Fitting an antibody to the helices and loop of a DUF1858 protein

A protein surface that mixes hydrocarbon, polar groups and charges sets a binder two tasks: to cover the nonpolar atoms, and to compensate any polar atom it strips of water. Our target, a DUF1858 domain-containing protein from Bacillota, presents such a surface across helices and a loop. The binder is an antibody Fv. All structures and binding effects here are computed, not measured.

Target sequence: MDQIIIASNTSVYELVNKYPQILEIMVDLGFKDIVKPGILQTMGKVMTLEKGAKMKKIAWEEIVNKFEAKGFSIV

Starting design: VH: EVQLVESGAEVKKPGSSVKVSCMASGGNFSKYTFSWVRQAPGQGLEWMGGILPRYGAENYAQKFQGRVTITADASTSTVYMELSSLRSEDTAVYYCAREAWTGGGGYIGGAMDVWGQGTTVTVSS VL: QSALTQPASLSGSPGQSITISCSGSSSDIGDDNYVSWYQQHPGKAPKLIIYDVSKRPSGVSDRLSGSKSGTTASLTISGLQAEDEADYYCSSLTKLGYYVFGGGTKLTVL

The two are predicted to dock like this:
Amino acid sequence: MDQIIIASNTSVYELVNKYPQILEIMVDLGFKDIVKPGILQTMGKVMTLEKGAKMKKIAWEEIVNKFEAKGFSIV
Amino acid sequence: EVQLVESGAEVKKPGSSVKVSCMASGGNFSKYTFSWVRQAPGQGLEWMGGILPRYGAENYAQKFQGRVTITADASTSTVYMELSSLRSEDTAVYYCAREAWTGGGGYIGGAMDVWGQGTTVTVSS
Amino acid sequence: QSALTQPASLSGSPGQSITISCSGSSSDIGDDNYVSWYQQHPGKAPKLIIYDVSKRPSGVSDRLSGSKSGTTASLTISGLQAEDEADYYCSSLTKLGYYVFGGGTKLTVL
């Protein structure tokens, strides 16, 4: 059981740069704008999972559960 | 390594549309962002838009919003750009170009590292 | 937004250094923007020579260097050679996720 620890206030850009599989998790959760050309390198630098959850009105537990299922522990 | 080969030159009438293709060889087509950049005779480079084929996700320059459509076919590793309602000022060389990154450590982005040879589109009455 | 501003032409002699400027608004070419430079010889596609402000792709001579201060990026070519005679374009990924290009600089080596 090898959970990778990530912080909830890390930028989406940093998360995806370090762990590319996070991009797929975010798309599956409904964060589809992040994959438009140019967006990850710009707006993704100021976006966090916390901010995205609030904007999309996705329950934080849903995000945590999805990430844990993929081997990520959010702290 | 990666090569981008574009379709042949086109001569079009005003008001028509043109669809240029760009076939990528070598590797993970779906993981890279592809852009279209045009250059009118004696003029500079102008970004039109791009696509990330894995997700079919597109972005367009405001100037071309509504006239340009960029699509991709992963089965043929080909990106397309269609420009509608052509005018004489659309006469240009149309380049496809690839960004090196869509995610991963050592991120490289914000630049086009592989370019096609260019497709000349001439719009004349 | 306007294209990035470059001088239309510059010239230099073999062996000299030359610097090409590229200026824009803070939204187009500010502190956090990616900046790239392209070299284009007549009849050829552009070639990436600088990315992320100052980084060189593999195979690009260390005679070429890039920098940025405020809203102005610079490309410096040292030890000018005849093959450096070309058009040079800067480009930036703007804060809105769009690319913009400079108007281009024709560099002549005399």
């Amino acid at each position: 059981m090898d959970q990778i620890i990530i912080a909830s206030n890390t930028s989406v850009y940093e998360l995806v740069n370090k762990y590319p599989q996070i991009l797929e998790i975010m798309v599956d959760l409904g964060f589809k704008d992040i994959v438009k050309p140019g967006i990850l390198q710009t707006m993704g630098k100021v976006m966090t999972l916390e901010k995205g959850a609030k904007m999309k009105k996705i329950a934080w537990e849903e995000i945590v559960n999805k990430f844990e299922a993929k081997g990520f522990s959010i702290v | 390594e990666v090569q981008l080969v574009e379709s042949g030159a086109e001569v079009k009438k005003p008001g028509s549309s043109v669809k240029v293709s760009c076939m990528a060889s070598g590797g993970n087509f779906s993981k890279y962002t592809f852009s279209w950049v045009r250059q009118a005779p004696g003029q500079g480079l102008e970004w039109m838009g791009g696509i990330l084929p894995r997700y079919g996700a597109e972005n367009y320059a405001q100037k071309f919003q509504g006239r340009v459509t960029i699509t991709a076919d992963a089965s043929t590793s080909t990106v397309y750009m269609e420009l509608s309602s052509l005018r004489s000022e659309d006469t240009a060389v149309y380049y496809c170009a690839r960004e090196a990154w869509t995610g991963g450590g050592g991120y490289i982005g914000g630049a086009m590292d592989v370019w096609g040879q260019g497709t000349t589109v001439t719009v004349s009455s | 937004q306007s294209a990035l501003t470059q001088p239309a032409s510059l010239s230099g002699s073999p062996g000299q250094s030359i610097t090409i400027s590229c200026s824009g608004s803070s939204s187009d070419i500010g502190d956090d923007n990616y900046v790239s430079w392209y070299q284009q010889h007549p009849g050829k596609a552009p070639k990436l020579i600088i990315y992320d402000v100052s980084k060189r792709p593999s195979g690009v001579s260390d005679r070429l260097s890039g920098s940025k201060s405020g809203t102005t990026a610079s490309l410096t070519i040292s030890g000018l050679q005849a093959e450096d005679e070309a058009d040079y374009y800067c480009s930036s990924l703007t804060k809105l996720g769009y690319y913009v290009f400079g108007g281009g600089t024709k560099l002549t080596v005399l």

Numbering runs sequentially along each chain, without an antibody scheme. At the start, the second heavy-chain binding loop, CDR-H2, meets target Leu23, Glu24, Val27 and Val35 through Pro37. The light chain meets target Tyr13, Gly38, Gln41, Thr42 and Lys45. Each step is made on, and compared with, the best design so far, called the template.

Step 1 changes heavy-chain tyrosine 107 to proline. The takeaway is that predicted binding holds steady, so the template stays. This CDR-H3 tyrosine only grazes target Asn17, and proline only grazes target Tyr13, so little seems to be at stake.

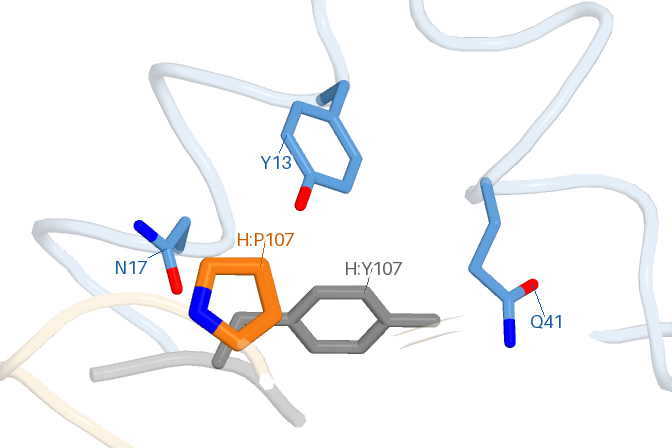
Heavy-chain tyrosine 107 (gray) to proline (orange), with target Tyr13, Asn17 and Gln41 in blue. In every panel, a dashed line is a polar contact in that particular model; the description keeps to bonds found in a majority of the models.

Step 2 changes heavy-chain tyrosine 55 to tryptophan and glutamate 58 to tryptophan. The model expects binding to fall sharply. Tyr55 lies against target Leu23, Glu24, Val27 and Val35 and hydrogen-bonds to Glu24, while Glu58 skims target Lys36 and Pro37. The variant cannot be placed reliably, and neither substitution can be blamed alone.

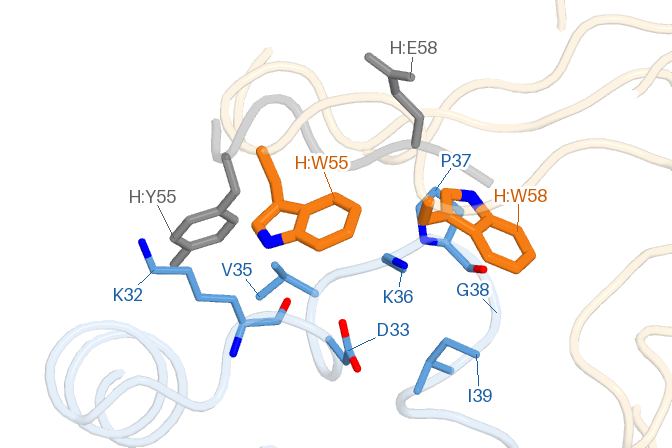
Heavy-chain tyrosine 55 and glutamate 58 to tryptophan, overlaid on the template's pose near target Val35, Lys36 and Pro37.

Step 3 changes heavy-chain glycine 50 to lysine and light-chain glycine 97 to glutamate. The pair is predicted to weaken binding greatly. Both glycines lightly touch target Pro37, and the variant has no dependable placement. Long, charged side chains may not fit so near the target's loop.

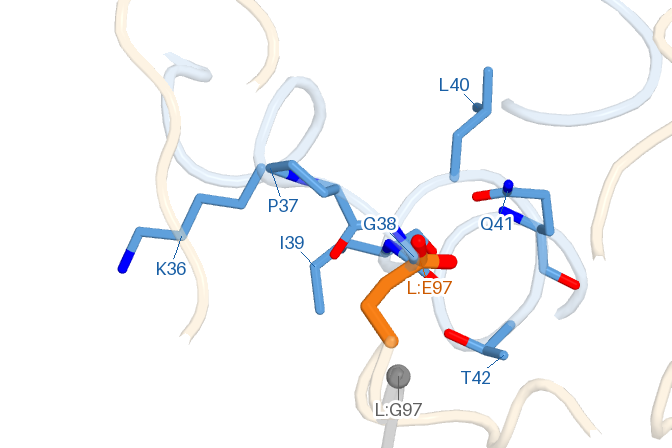
Light-chain glycine 97 to glutamate, overlaid on the template's pose near target Pro37, Gly38 and Thr42.

Step 4 changes heavy-chain glycine 106 to leucine and light-chain leucine 93 to isoleucine. Relative to the template, modelled binding is about unchanged. Position 106 trades a faint contact with target Asn17 for faint ones with Val16 and Leu23. Isoleucine, an isomer of leucine, covers the same target Gly38, Gln41 and Thr42. Neither is kept.

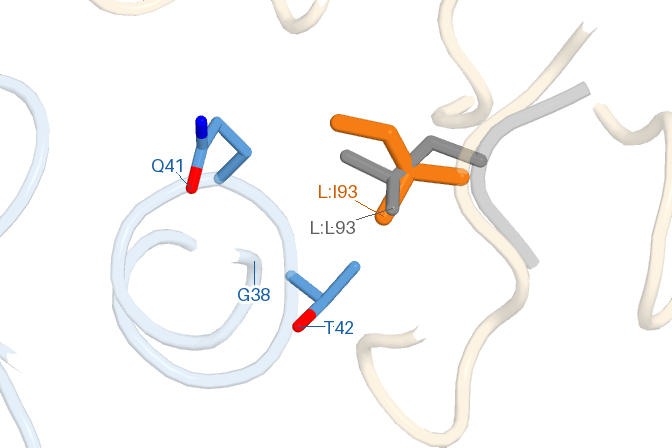
Light-chain leucine 93 to isoleucine, with target Gly38, Gln41 and Thr42.

Step 5 changes heavy-chain glycine 106 to serine. Carrying it, the binder is expected to bind much as before, and the template stays. The faint contact with target Asn17 goes, and serine finds no lasting partner.

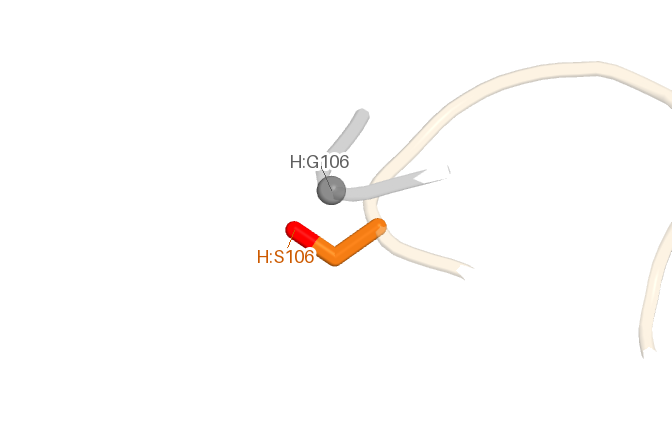
Heavy-chain glycine 106 to serine, with no target residue near enough to draw.

Step 6 changes heavy-chain glycine 104 to leucine. Predicted binding improves, and this becomes the template. Glycine brushes target Val16, Asn17 and Pro20, and leucine only Pro20, so the contacts do not explain the gain. Replacing a flexible glycine may steady CDR-H3.

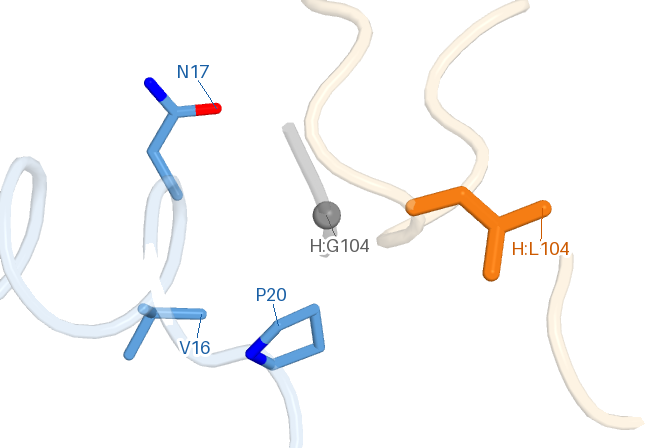
Heavy-chain glycine 104 to leucine, with target Val16, Asn17 and Pro20.

Step 7 changes heavy-chain leucine 52 to lysine and glutamate 58 to tyrosine. The model expects binding to fall steeply. Leu52 rests on target Val35, Glu58 is peripheral, and the variant's position is uncertain. A charge against valine is plausibly costly, although Tyr58 may contribute.

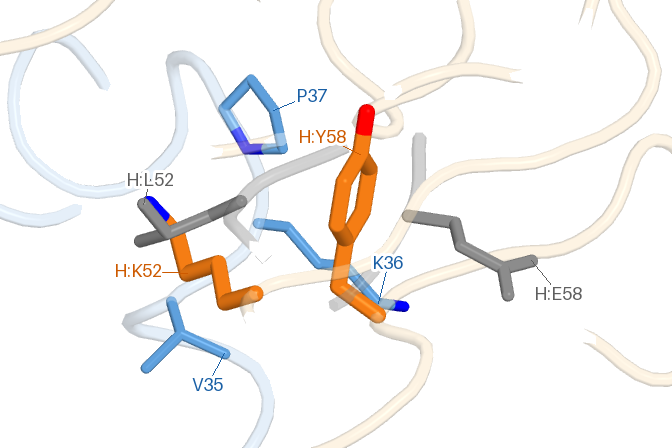
Heavy-chain leucine 52 to lysine and glutamate 58 to tyrosine, with target Val35, Lys36 and Pro37.

Step 8 changes heavy-chain glycine 50 to proline and glutamate 58 to glycine. Together they are predicted to weaken binding severely. Both original residues just reach target Pro37, and no trustworthy complex emerges afterward. Proline restricts a backbone and glycine loosens it, so CDR-H2 may lose its shape.

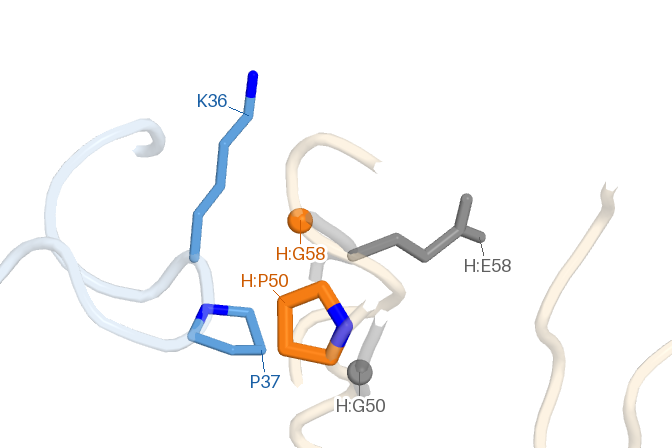
Heavy-chain glycine 50 to proline and glutamate 58 to glycine, overlaid on the template's pose near target Lys36 and Pro37.

Step 9 changes heavy-chain glycine 103 to isoleucine and tyrosine 107 to serine. Relative to the template, computed binding is about the same, and neither is kept. Ile103 gains a slight touch on target Pro20, while Ser107 gives up slight ones on target Tyr13 and Asn17. A new hydrogen bond from heavy-chain Glu99 to target Gln41 brings no evident net benefit.

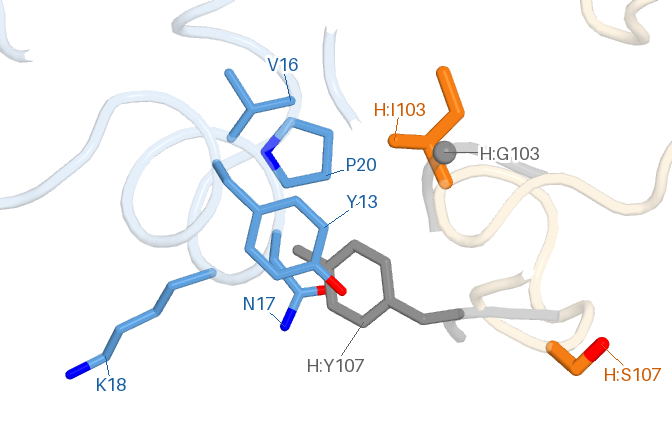
Heavy-chain glycine 103 to isoleucine and tyrosine 107 to serine, with target Tyr13, Asn17 and Pro20.

Step 10 changes heavy-chain glutamate 58 to arginine and glutamate 99 to arginine. Carrying both, the binder is greatly impaired in predicted binding. Glu58 skims target Lys36 and Pro37, and Glu99 target Gln41; the arginines cannot be located with confidence. Two charge reversals may repel the site's lysines or disturb the antibody itself.

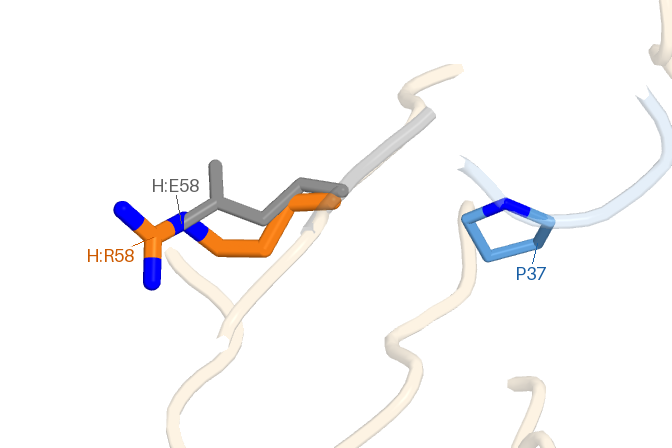
Heavy-chain glutamate 58 to arginine, with target Pro37.

Step 11 changes light-chain leucine 93 to histidine. The takeaway is that modelled binding deteriorates greatly. Leucine covers target Gly38, Gln41 and Thr42, but histidine only Thr42. Light-chain Tyr34 also loses its contact with target Gln41 and its hydrogen bond to Lys45. Since isoleucine is tolerated, the position appears to prefer a branched hydrocarbon to a polar ring.

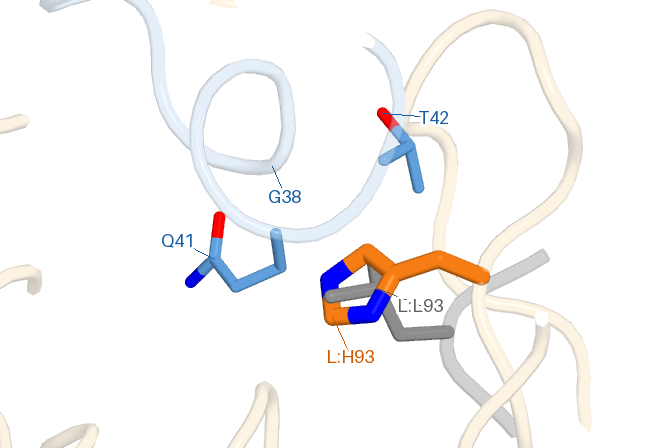
Light-chain leucine 93 to histidine, with target Gly38, Gln41 and Thr42.

Step 12 changes heavy-chain asparagine 59 to arginine. The model expects binding to fall. Asparagine sits against target Pro37 and hydrogen-bonds to its backbone. Arginine reaches target Pro37 and Ile39 without that bond, and heavy-chain Tyr55 loses its packing against target Glu24. Longer reach seems a poor exchange for a well-placed amide.

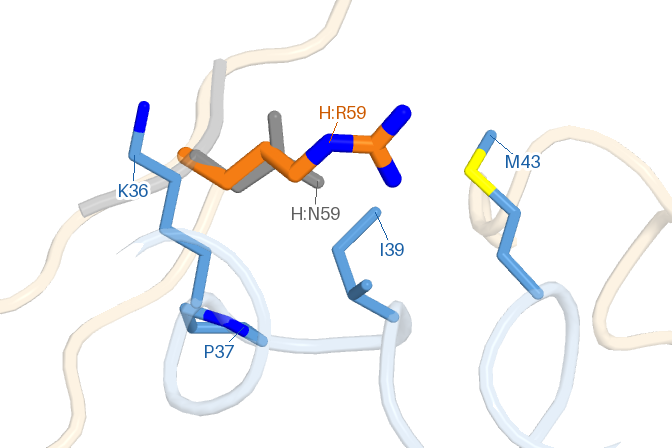
Heavy-chain asparagine 59 to arginine, with target Lys36, Pro37, Ile39 and Met43.

Step 13 changes heavy-chain leucine 52 to glycine and tyrosine 107 to phenylalanine. The pair is predicted to weaken binding. Phe107 settles against target Leu40, and the heavy-chain Gly106 backbone bonds to target Asn17. However, Gly52 gives up target Val35, and heavy-chain Tyr55 loses target Leu23 and Glu24. The CDR-H2 losses probably outweigh the gains.

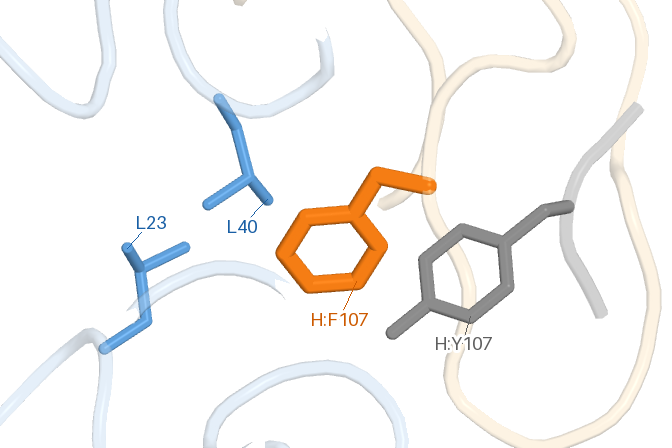
Heavy-chain tyrosine 107 to phenylalanine near target Leu23 and Leu40, with the template overlaid on the new pose.

Step 14 changes heavy-chain asparagine 59 to aspartate. Relative to the template, predicted binding deteriorates sharply, and no reliable complex is found. Asparagine can donate a hydrogen bond to the backbone carbonyl of target Pro37. Aspartate has nearly the same shape but ordinarily cannot donate, so it probably leaves a negative charge facing that oxygen.

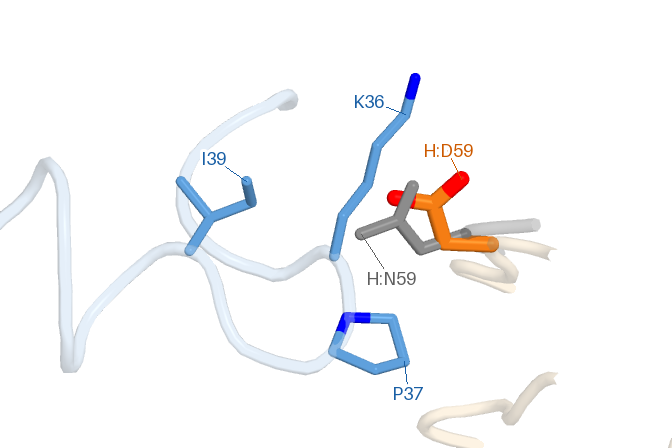
Heavy-chain asparagine 59 to aspartate, with target Lys36, Pro37 and Ile39.

Step 15 changes heavy-chain tyrosine 55 to tryptophan and glycine 109 to glutamine. Carrying both, the binder is improved in computed binding and becomes the template. Trp55 loses the hydrogen bond to target Glu24, but its broad ring still covers Leu23, Glu24, Val27 and Val35. Where glycine grazed target Gln41, Gln109 lies against target Tyr13 and hydrogen-bonds to it. Heavy-chain Glu99 bonds to target Gln41, and heavy-chain Trp101 gains target Tyr13 and Gln41. Credit cannot be divided, but Trp55 now seems a less likely cause of the loss in step 2.

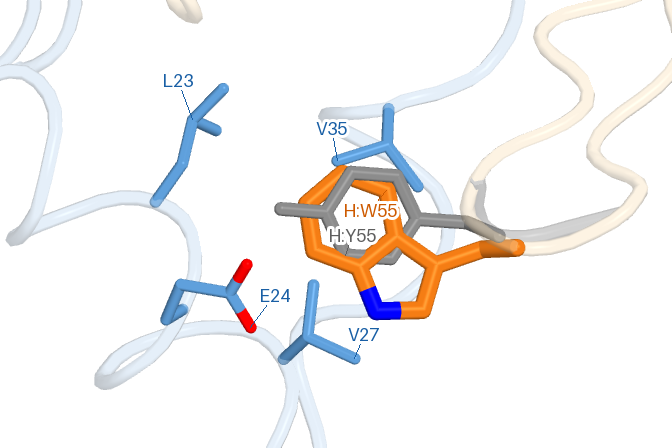
Heavy-chain tyrosine 55 to tryptophan, with target Leu23, Glu24, Val27 and Val35.

Step 16 changes light-chain lysine 95 to tryptophan. Predicted binding deteriorates. Lysine merely brushes target Thr42 and Met43, whereas tryptophan covers both, reaches Val46 and adds a backbone hydrogen bond to Thr42. Yet heavy-chain Trp101 loses target Tyr13 and Leu40, and target Lys36 passes from heavy-chain Ala57 to Asn59. A local gain may unsettle the wider interface.

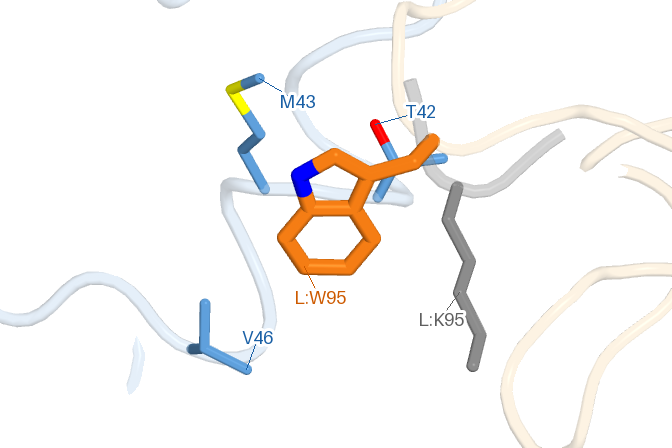
Light-chain lysine 95 to tryptophan, with target Thr42, Met43 and Val46.

Step 17 changes heavy-chain threonine 33 to glutamine and alanine 57 to valine. The model expects binding to fall a long way. Gln33 keeps target Pro37 and adds a hydrogen bond to the Gly38 backbone, while Val57 keeps target Val35 and Lys36. These contacts leave the loss unexplained, though crowding is possible.

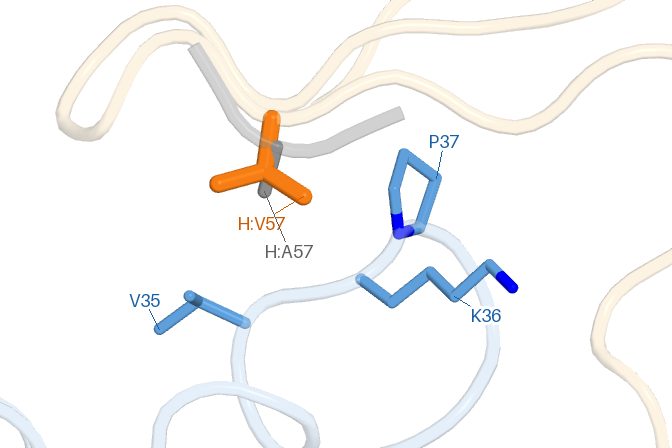
Heavy-chain alanine 57 to valine, with target Val35, Lys36 and Pro37.

Step 18 changes heavy-chain glycine 103 to leucine and light-chain tyrosine 34 to phenylalanine. The pair is predicted to strengthen binding and is kept. Leu103, like glycine, only brushes target Pro20 and Leu23. Lacking a hydroxyl, Phe34 loses hydrogen bonds to target Tyr13 and Lys45, but its ring meets both, along with Gln41. Heavy-chain Ile108 gains backbone hydrogen bonds to target Tyr13 and Asn17, while heavy-chain Trp101 and Leu104 shed contacts. CDR-H3 may be settling differently, through either substitution or both.

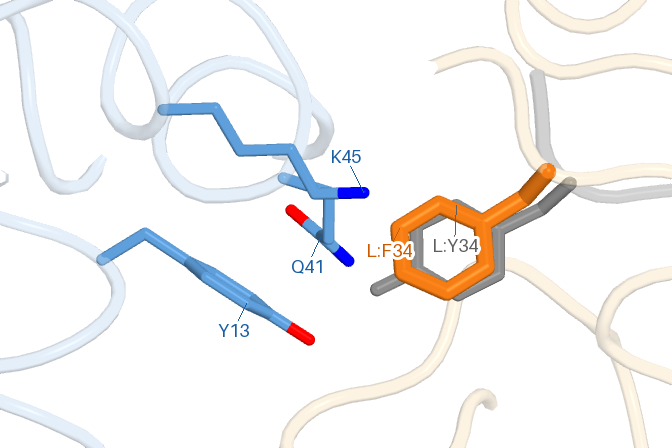
Light-chain tyrosine 34 to phenylalanine, with target Tyr13, Gln41 and Lys45.

This design is the best overall, carrying heavy-chain Trp55, Leu103, Leu104 and Gln109 with light-chain Phe34. Its interface is confidently modelled, and its predicted binding is far better than at the start.

Final design: VH: EVQLVESGAEVKKPGSSVKVSCMASGGNFSKYTFSWVRQAPGQGLEWMGGILPRWGAENYAQKFQGRVTITADASTSTVYMELSSLRSEDTAVYYCAREAWTLLGGYIQGAMDVWGQGTTVTVSS VL: QSALTQPASLSGSPGQSITISCSGSSSDIGDDNFVSWYQQHPGKAPKLIIYDVSKRPSGVSDRLSGSKSGTTASLTISGLQAEDEADYYCSSLTKLGYYVFGGGTKLTVL

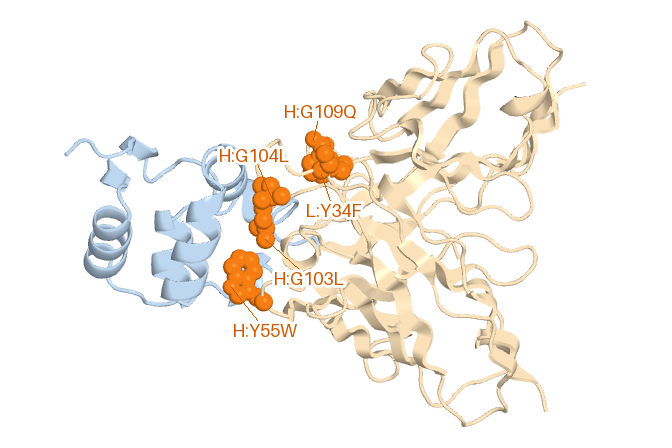
The final complex, with the target pale blue, the binder pale orange and the substituted side chains as orange spheres.

Against this target, the predictions favor an aromatic ring at heavy-chain 55 over target Leu23, Val27 and Val35, supported by nonpolar heavy-chain Leu52. Heavy-chain Arg54, never varied, forms a salt bridge with target Glu24. Along the target's loop, they favor a short hydrogen-bond donor, heavy-chain Asn59, and a branched hydrocarbon at light-chain 93. Around target Tyr13, Asn17 and Gln41, the interface rests on light-chain Phe34, heavy-chain Glu99 and heavy-chain residues 107 to 109, partly through backbone bonds. Leucine is favored over glycine at heavy-chain 104, while the other retained substitutions are supported only as pairs.

The predictions argue against charge at heavy-chain 59, histidine at light-chain 93 and tryptophan at light-chain 95. From paired substitutions only, they also favor retaining heavy-chain Leu52, Glu58 and Glu99, and keeping heavy-chain 33, 50 and 57 and light-chain 97 small beside the target's loop.